Engineer: The target is tRNA(adenine(34)) deaminase from Oceanospirillaceae: MDEYLSQGPASHCRDDIWARLCCQQALLALESGSYGVGAVIVDRSNELVCVAHNSVFSPGYQSGKHAEMEVLNILEQDFSHLKRHDLTLYVSLEPCLMCTGRILLSGIGQVRYLAKDKAGGFATHMHLLPPAWKNLASQLIVEHAKVDRFWSDLALTMVEEQSDQMRKKVVSAWQASVDERL

The starting nanobody, numbered sequentially, is: QVQLQESGGGLVQAGGSLRLSCAASGRTSRILLVGWFRQAPGKEREFVAAIYPLVGQTYDADSVKGRFAISRDNAKNTVYLQMNSLKPEDTAVYYCAATTKSIRIVRAEEYDYWGQGTQVTVSS

Predicted starting complex, target first:
């Protein structure tokens, strides 16, 4: 799943270009020891704004450093002049509950994910939100990206390949805190 | 971990053309953005052009727009700067730079890897 896989099939679906970047970012996260998830923000003219990847273990354990959180931090720090509603967020994996809330507060107009997250994805379950959050959600378009299946399969593989190892790292980080109290 | 080598510089008369090459080696799959910068004697380093090699999206400085074109050949891990309608004020050392991170494209200090530069001299 290294350099060769990042070149993938020739672009033929609407979002294949952005899927390639998401997967490159996901690979960088995986190689640095974090979850293999990448994110890309694109403007109304279909031009790249910024990219980021998951950094929850790069370094230590920082539970909030998901790809969506990192890319939105860059957007808000360095691209505050852009109209948020005009922007599209591409992400290799369906946003979780935390990231869905951040996206709703960000004012982003669209989210497009490469792969569903059956266990932890929340972005396709907006009907479960409290009323004030549903109002925010009504202004957001969430959809599966229009990509070659290669990119969706690669995105899912990068998350699943080390999931057991990542769970062990999280539990270890929690137990290190408990042990230090002794 | 990424090494960059410029080539293709030289002496050319005004109105002429040159093609600069930036060959990348090492862990090139991690390169997000490649840029060209230039520095004339006594002046600060100036942004010229940039490309995201994986997607082919390009950016040009206003001073070279319409005259210079950045492109890539991913099979060769090489980025090119085609320079046309050259003027004496284009005389500078041209540097290739690359990064693996999301950065501000025009900010030279944010690029992680640099080539050694190639001299371009435009005479009248």
């Amino acid at each position: 799943m290294d350099e060769y896989l990042s070149q993938g099939p020739a672009s033929h679906c609407r979002d294949d270009i952005w899927a390639r970047l998401c997967c490159q970012q996901a690979l960088l996260a995986l190689e640095s020891g974090s979850y293999g998830v990448g994110a890309v923000i694109v403007d109304r003219s279909n031009e790249l704004v910024c990219v980021a990847h998951n950094s929850v273990f790069s370094p230590g354990y920082q539970s909030g450093k998901h790809a969506e959180m990192e890319v939105l931090n860059i957007l808000e720090q360095d691209f505050s002049h852009l109209k948020r509603h005009d922007l599209t967020l591409y992400v290799s994996l369906e946003p979780c509950l935390m990231c869905t809330g951040r996206i709703l507060l960000s004012g982003i107009g669209q989210v497009r994910y490469l792969a569903k997250d059956k266990a932890g994805g929340f972005a396709t379950h907006m009907h479960l939100l409290p009323p004030a959050w549903k109002n925010l959600a009504s202004q957001l378009i969430v959809e599966h990206a229009k990509v070659d299946r290669f990119w969706s399969d690669l995105a899912l593989t990068m998350v699943e390949e080390q999931s057991d190892q990542m769970r062990k790292k999280v539990v270890s980080a929690w137990q290190a805190s408990v042990d230090e109290r002794l | 971990q990424v090494q960059l080598q410029e080539s293709g510089g030289g002496l050319v008369q005004a109105g002429g053309s040159l093609r600069l090459s930036c060959a990348a080696s090492g862990r090139t799959s991690r390169i997000l953005l490649v840029g060209w910068f230039r520095q004339a004697p006594g002046k600060e380093r100036e942004f010229v052009a940039a490309i995201y090699p994986l997607v082919g999206q390009t950016y040009d400085a206003d001073s070279v727009k319409g005259r210079f074109a950045i492109s890539r050949d991913n099979a060769k891990n090489t980025v090119y700067l085609q320079m046309n309608s050259l003027k004496p004020e284009d005389t500078a050392v041209y540097y290739c730079a690359a990064t693996t991170k999301s950065i501000r494209i025009v900010r030279a200090e944010e690029y992680d890897y640099w080539g050694q530069g190639t001299q371009v001299t435009v005479s009248s």

All structures and binding outcomes here are computed by a model, not measured.

How does the first step, I31T and L32N in the binder's CDR1 with R104N in CDR3, fare?

Analyst: It ranks far lower than the start. Binder residue 31 loses its backbone hydrogen bond to target Q24, and residue 32 leaves target V51 for Q25 and L28. Neutral N104 still touches target D78 but cannot keep the salt bridge. The whole pose shifts, and no single edit can be blamed.

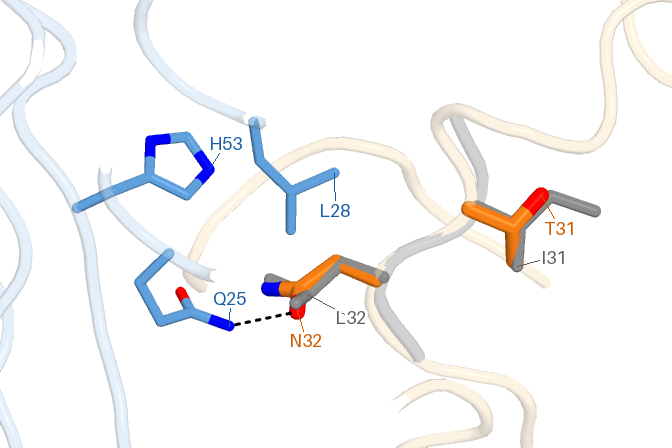
L32N and I31T near target Q25, L28 and H53, with the old binder laid onto the new pose, old side chains gray, new ones orange and target residues blue. The close-ups each come from a single predicted structure, whose polar contacts are dashed; the text counts only contacts that most of the models share.

Engineer: What about L54F in CDR2?

Analyst: It scores below the parent, which is still the starting design. Leucine rests against target R20, L21 and Q24, while phenylalanine trades L21 for L5. Binder Y59 also loses its hydrogen bond to the target's L48 backbone. The larger ring may fit this helical surface less well.

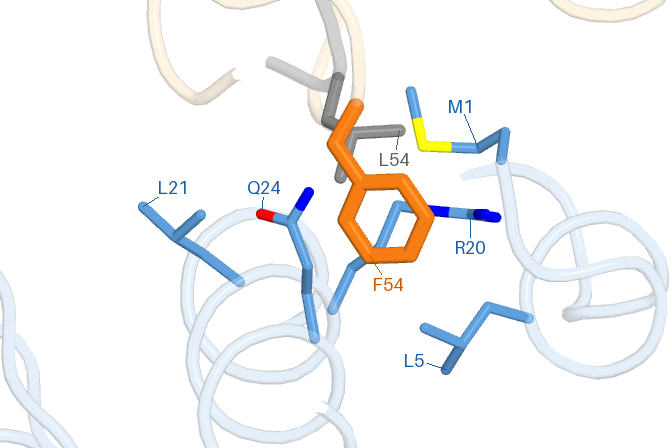
L54F among target L5, R20, L21 and Q24.

Engineer: And S29N in CDR1, with Y52D and L54N in CDR2?

Analyst: That variant is far less likely to bind, by the model, and has no reliable placement. In the parent, S29 makes a backbone hydrogen bond with target Q24, Y52 covers target L48, and L54 meets target L21. Polar replacements probably suit those leucines poorly.

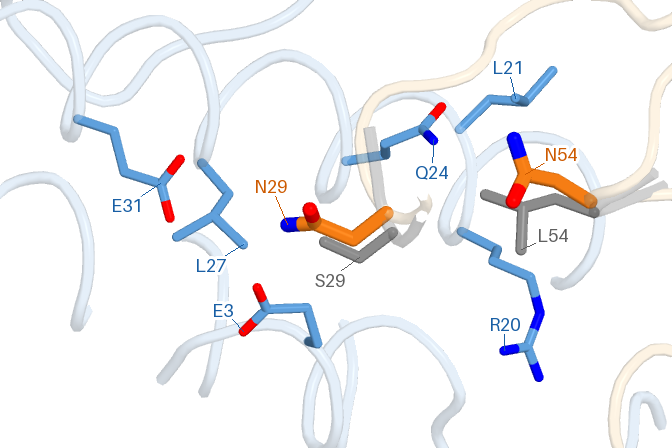
L54N and S29N laid onto the parent's pose, near target R20, L21 and Q24.

Engineer: What does Q57Y in CDR2 do?

Analyst: It is computed to be strongly unfavorable. Glutamine lies against target E47 and hydrogen-bonds to the L48 backbone. With tyrosine the binding mode is uncertain, perhaps because a rigid ring cannot reproduce the amide's geometry.

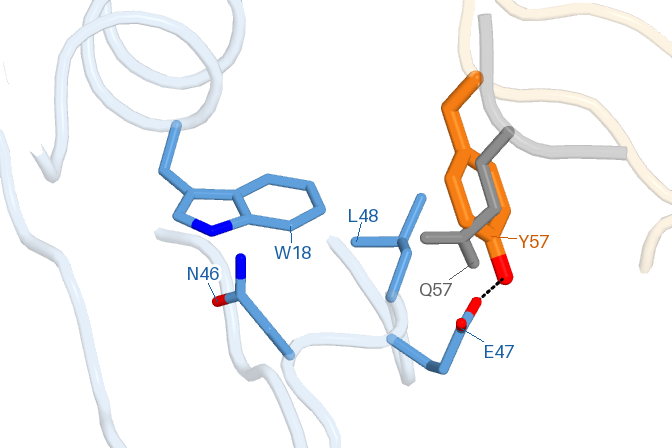
Q57Y beside target W18, N46, E47 and L48.

Engineer: How does S29T compare?

Analyst: It ranks about level with the parent and is not kept. Threonine preserves the backbone hydrogen bond with target Q24 and adds contact with D2, so the extra methyl seems tolerated without being useful.

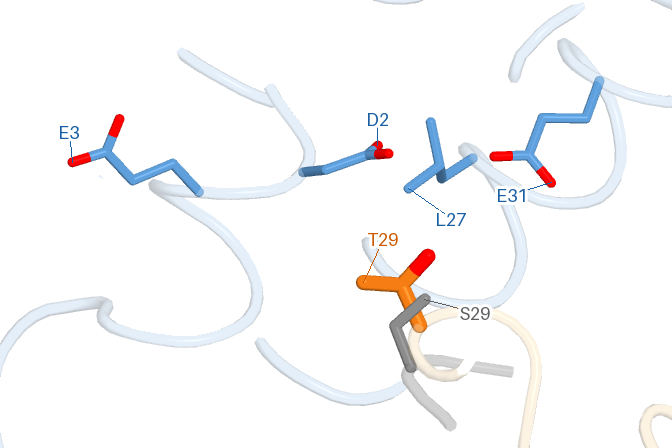
S29T near target D2, E3, L27 and E31.

Engineer: What about E110R in CDR3?

Analyst: It ranks higher and becomes the parent. Glutamate has no lasting target contact, whereas arginine forms a salt bridge with target D78. Binder R104 also gains contact with target F79, although I31 and Y59 lose hydrogen bonds. Reversing a negative charge near an acidic target residue plausibly helps.

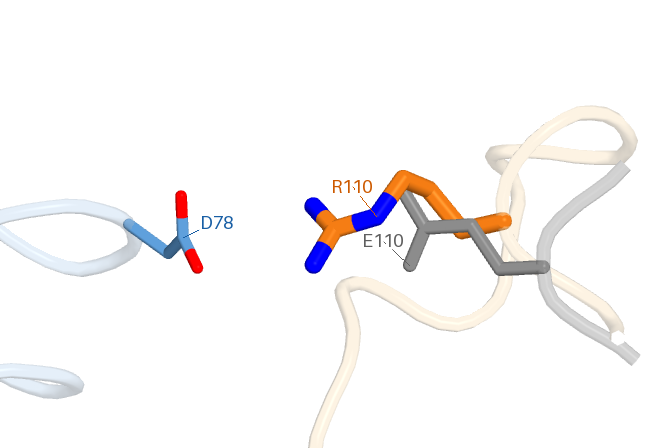
E110R and target D78.

Engineer: And Q57I and Y59F in CDR2, together with R104G?

Analyst: They score far below the new parent, leaving no dependable pose. In the parent, Q57 hydrogen-bonds to the target backbone at N46 and L48, while Y59 only grazes that loop. Binder R104 bonds to target H81 and the D78 backbone. Neither isoleucine nor glycine can make such side-chain bonds, which may explain the drop.

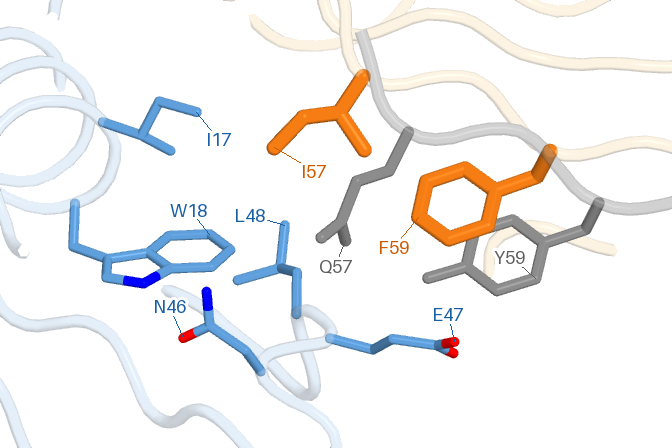
Q57I and Y59F near target N46, E47 and L48.

Engineer: What happens with S29K, L54A and R110S?

Analyst: The design ranks far lower, and the model cannot place it with confidence. The edits remove serine's hydrogen bond to target D2, most of the side chain covering target R20, L21 and Q24, and the salt bridge to D78. Any of these could matter.

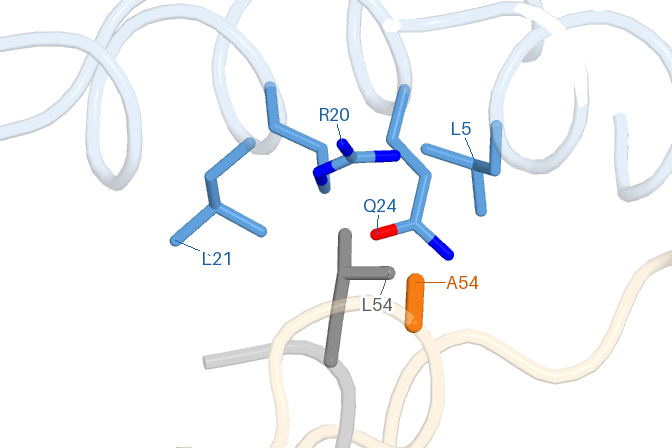
L54A among target L5, R20, L21 and Q24.

Engineer: And S29F alone?

Analyst: By the model, it is far less likely to bind, with no clear pose. Serine sits by target D2 and Q24, where threonine also fits, so the site seems to need something small or hydroxyl-bearing.

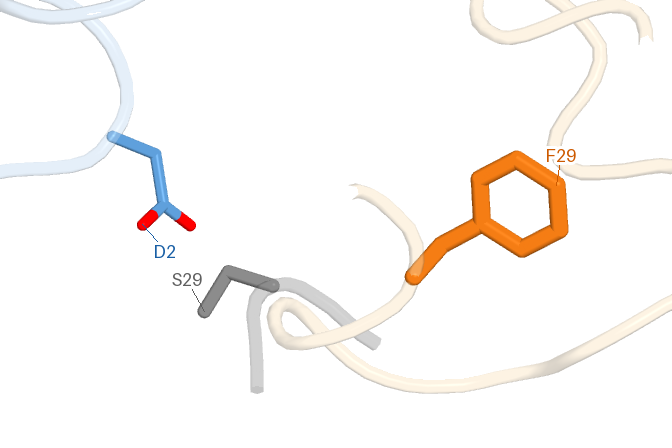
S29F laid onto the parent's pose, beside target D2.

Engineer: What if S29F comes with R30S and L32N, all in CDR1?

Analyst: This also scores far below the parent and lacks a trustworthy placement. Binder R30 otherwise lies on target L28 and pairs with E31, while L32 covers target V51. Since S29F is so costly alone, the effect of losing these contacts is unknown.

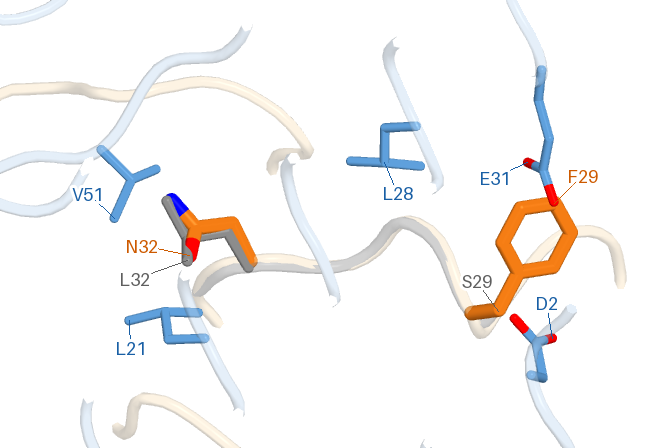
L32N and S29F laid onto the parent's pose, near target D2, L28, E31 and V51.

Engineer: How do Y52W, L54D and R110G fare?

Analyst: Together they are computed to be strongly unfavorable, and the pose is unresolved. They enlarge the ring at target L48, put a charge where leucine meets target L21, and remove the bridge to D78. Burying aspartate is a plausible cost, but this step does not isolate it.

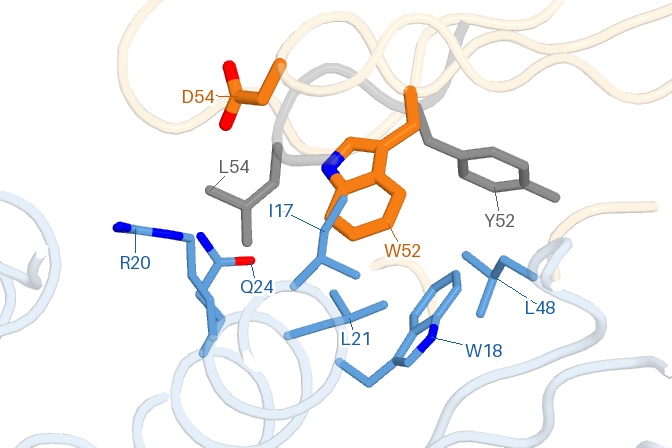
Y52W and L54D near target R20, L21, Q24 and L48.

Engineer: What about V55I in CDR2, with V106G and R110K in CDR3?

Analyst: This design scores above the parent and replaces it. Valine touches target I17 and L21, and isoleucine, one carbon larger, also reaches W18 and L48. Binder residue 106 has no persistent contact before or after, and K110 gives up the bridge to target D78. Fuller coverage of the hydrophobic patch is a likely reason, though the credit cannot be divided among the edits.

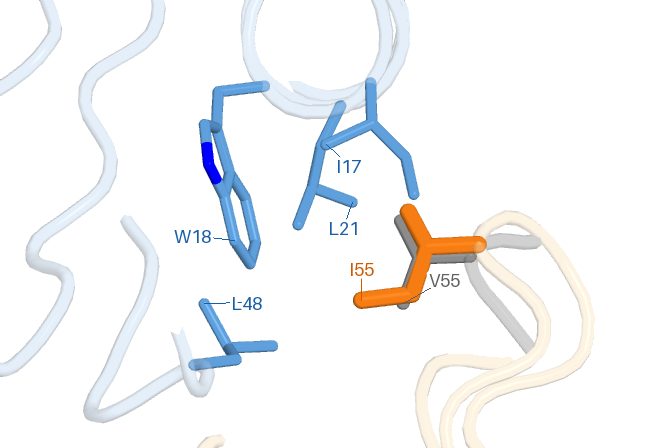
V55I among target I17, W18, L21 and L48.

Engineer: And S102I, I103F and R104N, all in CDR3?

Analyst: They rank far lower, without a credible pose. In the parent, S102 touches target C50 and hydrogen-bonds to the V51 backbone, I103 brushes target F79, and R104 lies across F79 and H81. Added bulk beside the strand or lost reach at position 104 could be responsible.

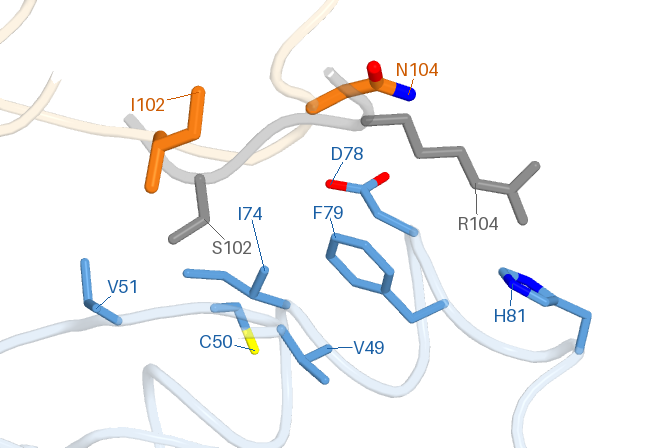
S102I and R104N near target C50, V51, D78, F79 and H81.

Engineer: What does I55L do?

Analyst: It is computed to be unfavorable. Leucine touches the same target residues, I17, W18, L21 and L48, so those contacts do not explain the result. Nearby, binder Q57 loses its bonds to the target's N46 and L48 backbone, while Y59 gains one to target E47. The different branching may unsettle the neighboring residues.

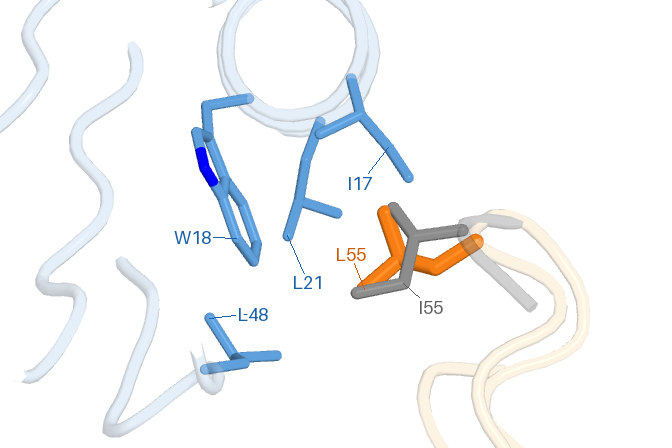
I55L among target I17, W18, L21 and L48.

Engineer: How about R104Y?

Analyst: It scores far below the parent. Tyrosine hydrogen-bonds to target D78 but loses arginine's contact with F79 and H81, including the bond to H81. The site appears to prefer a long, flexible, positively charged donor.

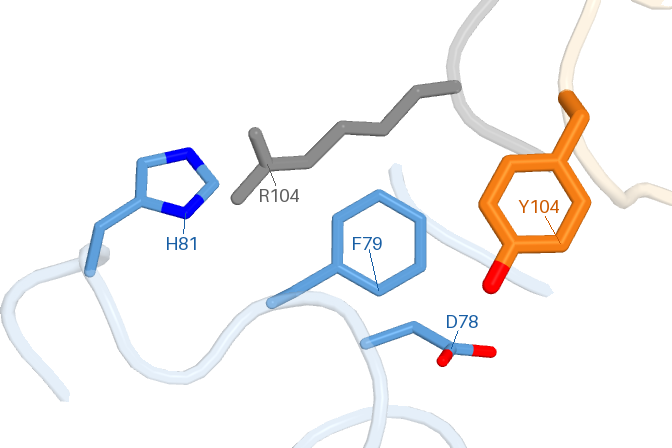
R104Y beside target D78, F79 and H81.

Engineer: Which design is best overall?

Analyst: The one carrying V55I, V106G and E110K, the last reached by way of arginine. It ranks far higher than the start, and its predicted interface is confident. Its sequence is: QVQLQESGGGLVQAGGSLRLSCAASGRTSRILLVGWFRQAPGKEREFVAAIYPLIGQTYDADSVKGRFAISRDNAKNTVYLQMNSLKPEDTAVYYCAATTKSIRIGRAEKYDYWGQGTQVTVSS

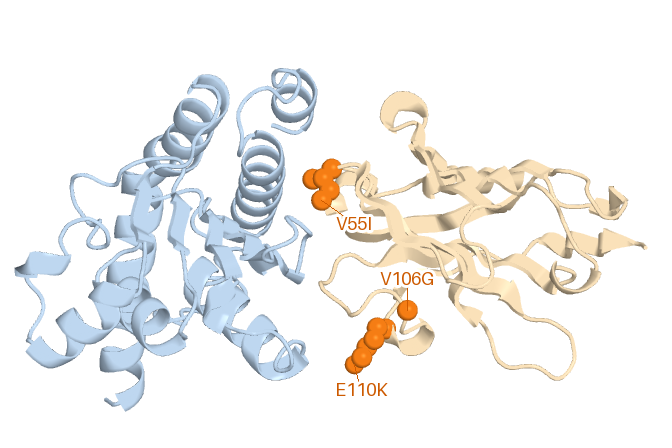
The final complex, with the target pale blue, the binder pale orange and side chains that differ from the start as orange spheres.

Engineer: What does this target want from a binder?

Analyst: The predictions favor a closely fitted hydrophobic center: binder L54 against target R20, L21 and Q24, and I55 against I17, W18, L21 and L48. Around it they favor polar side chains that reach the target backbone, namely Q57 at N46 and L48, and R104 at D78, where it also meets F79 and H81. Binder position 29 suits serine or threonine.

The best design also keeps binder R30 paired with target E31, L32 on target V51, Y52 on target L48 and S102 bonded to the V51 backbone, though none is tested alone. Both improved designs have a positive residue at binder position 110, but a salt bridge there appears optional.

The predictions disfavor aromatic rings at binder positions 29, 54, 57 and 104, leucine at 55, and combinations that shrink the hydrophobic contacts or make them polar.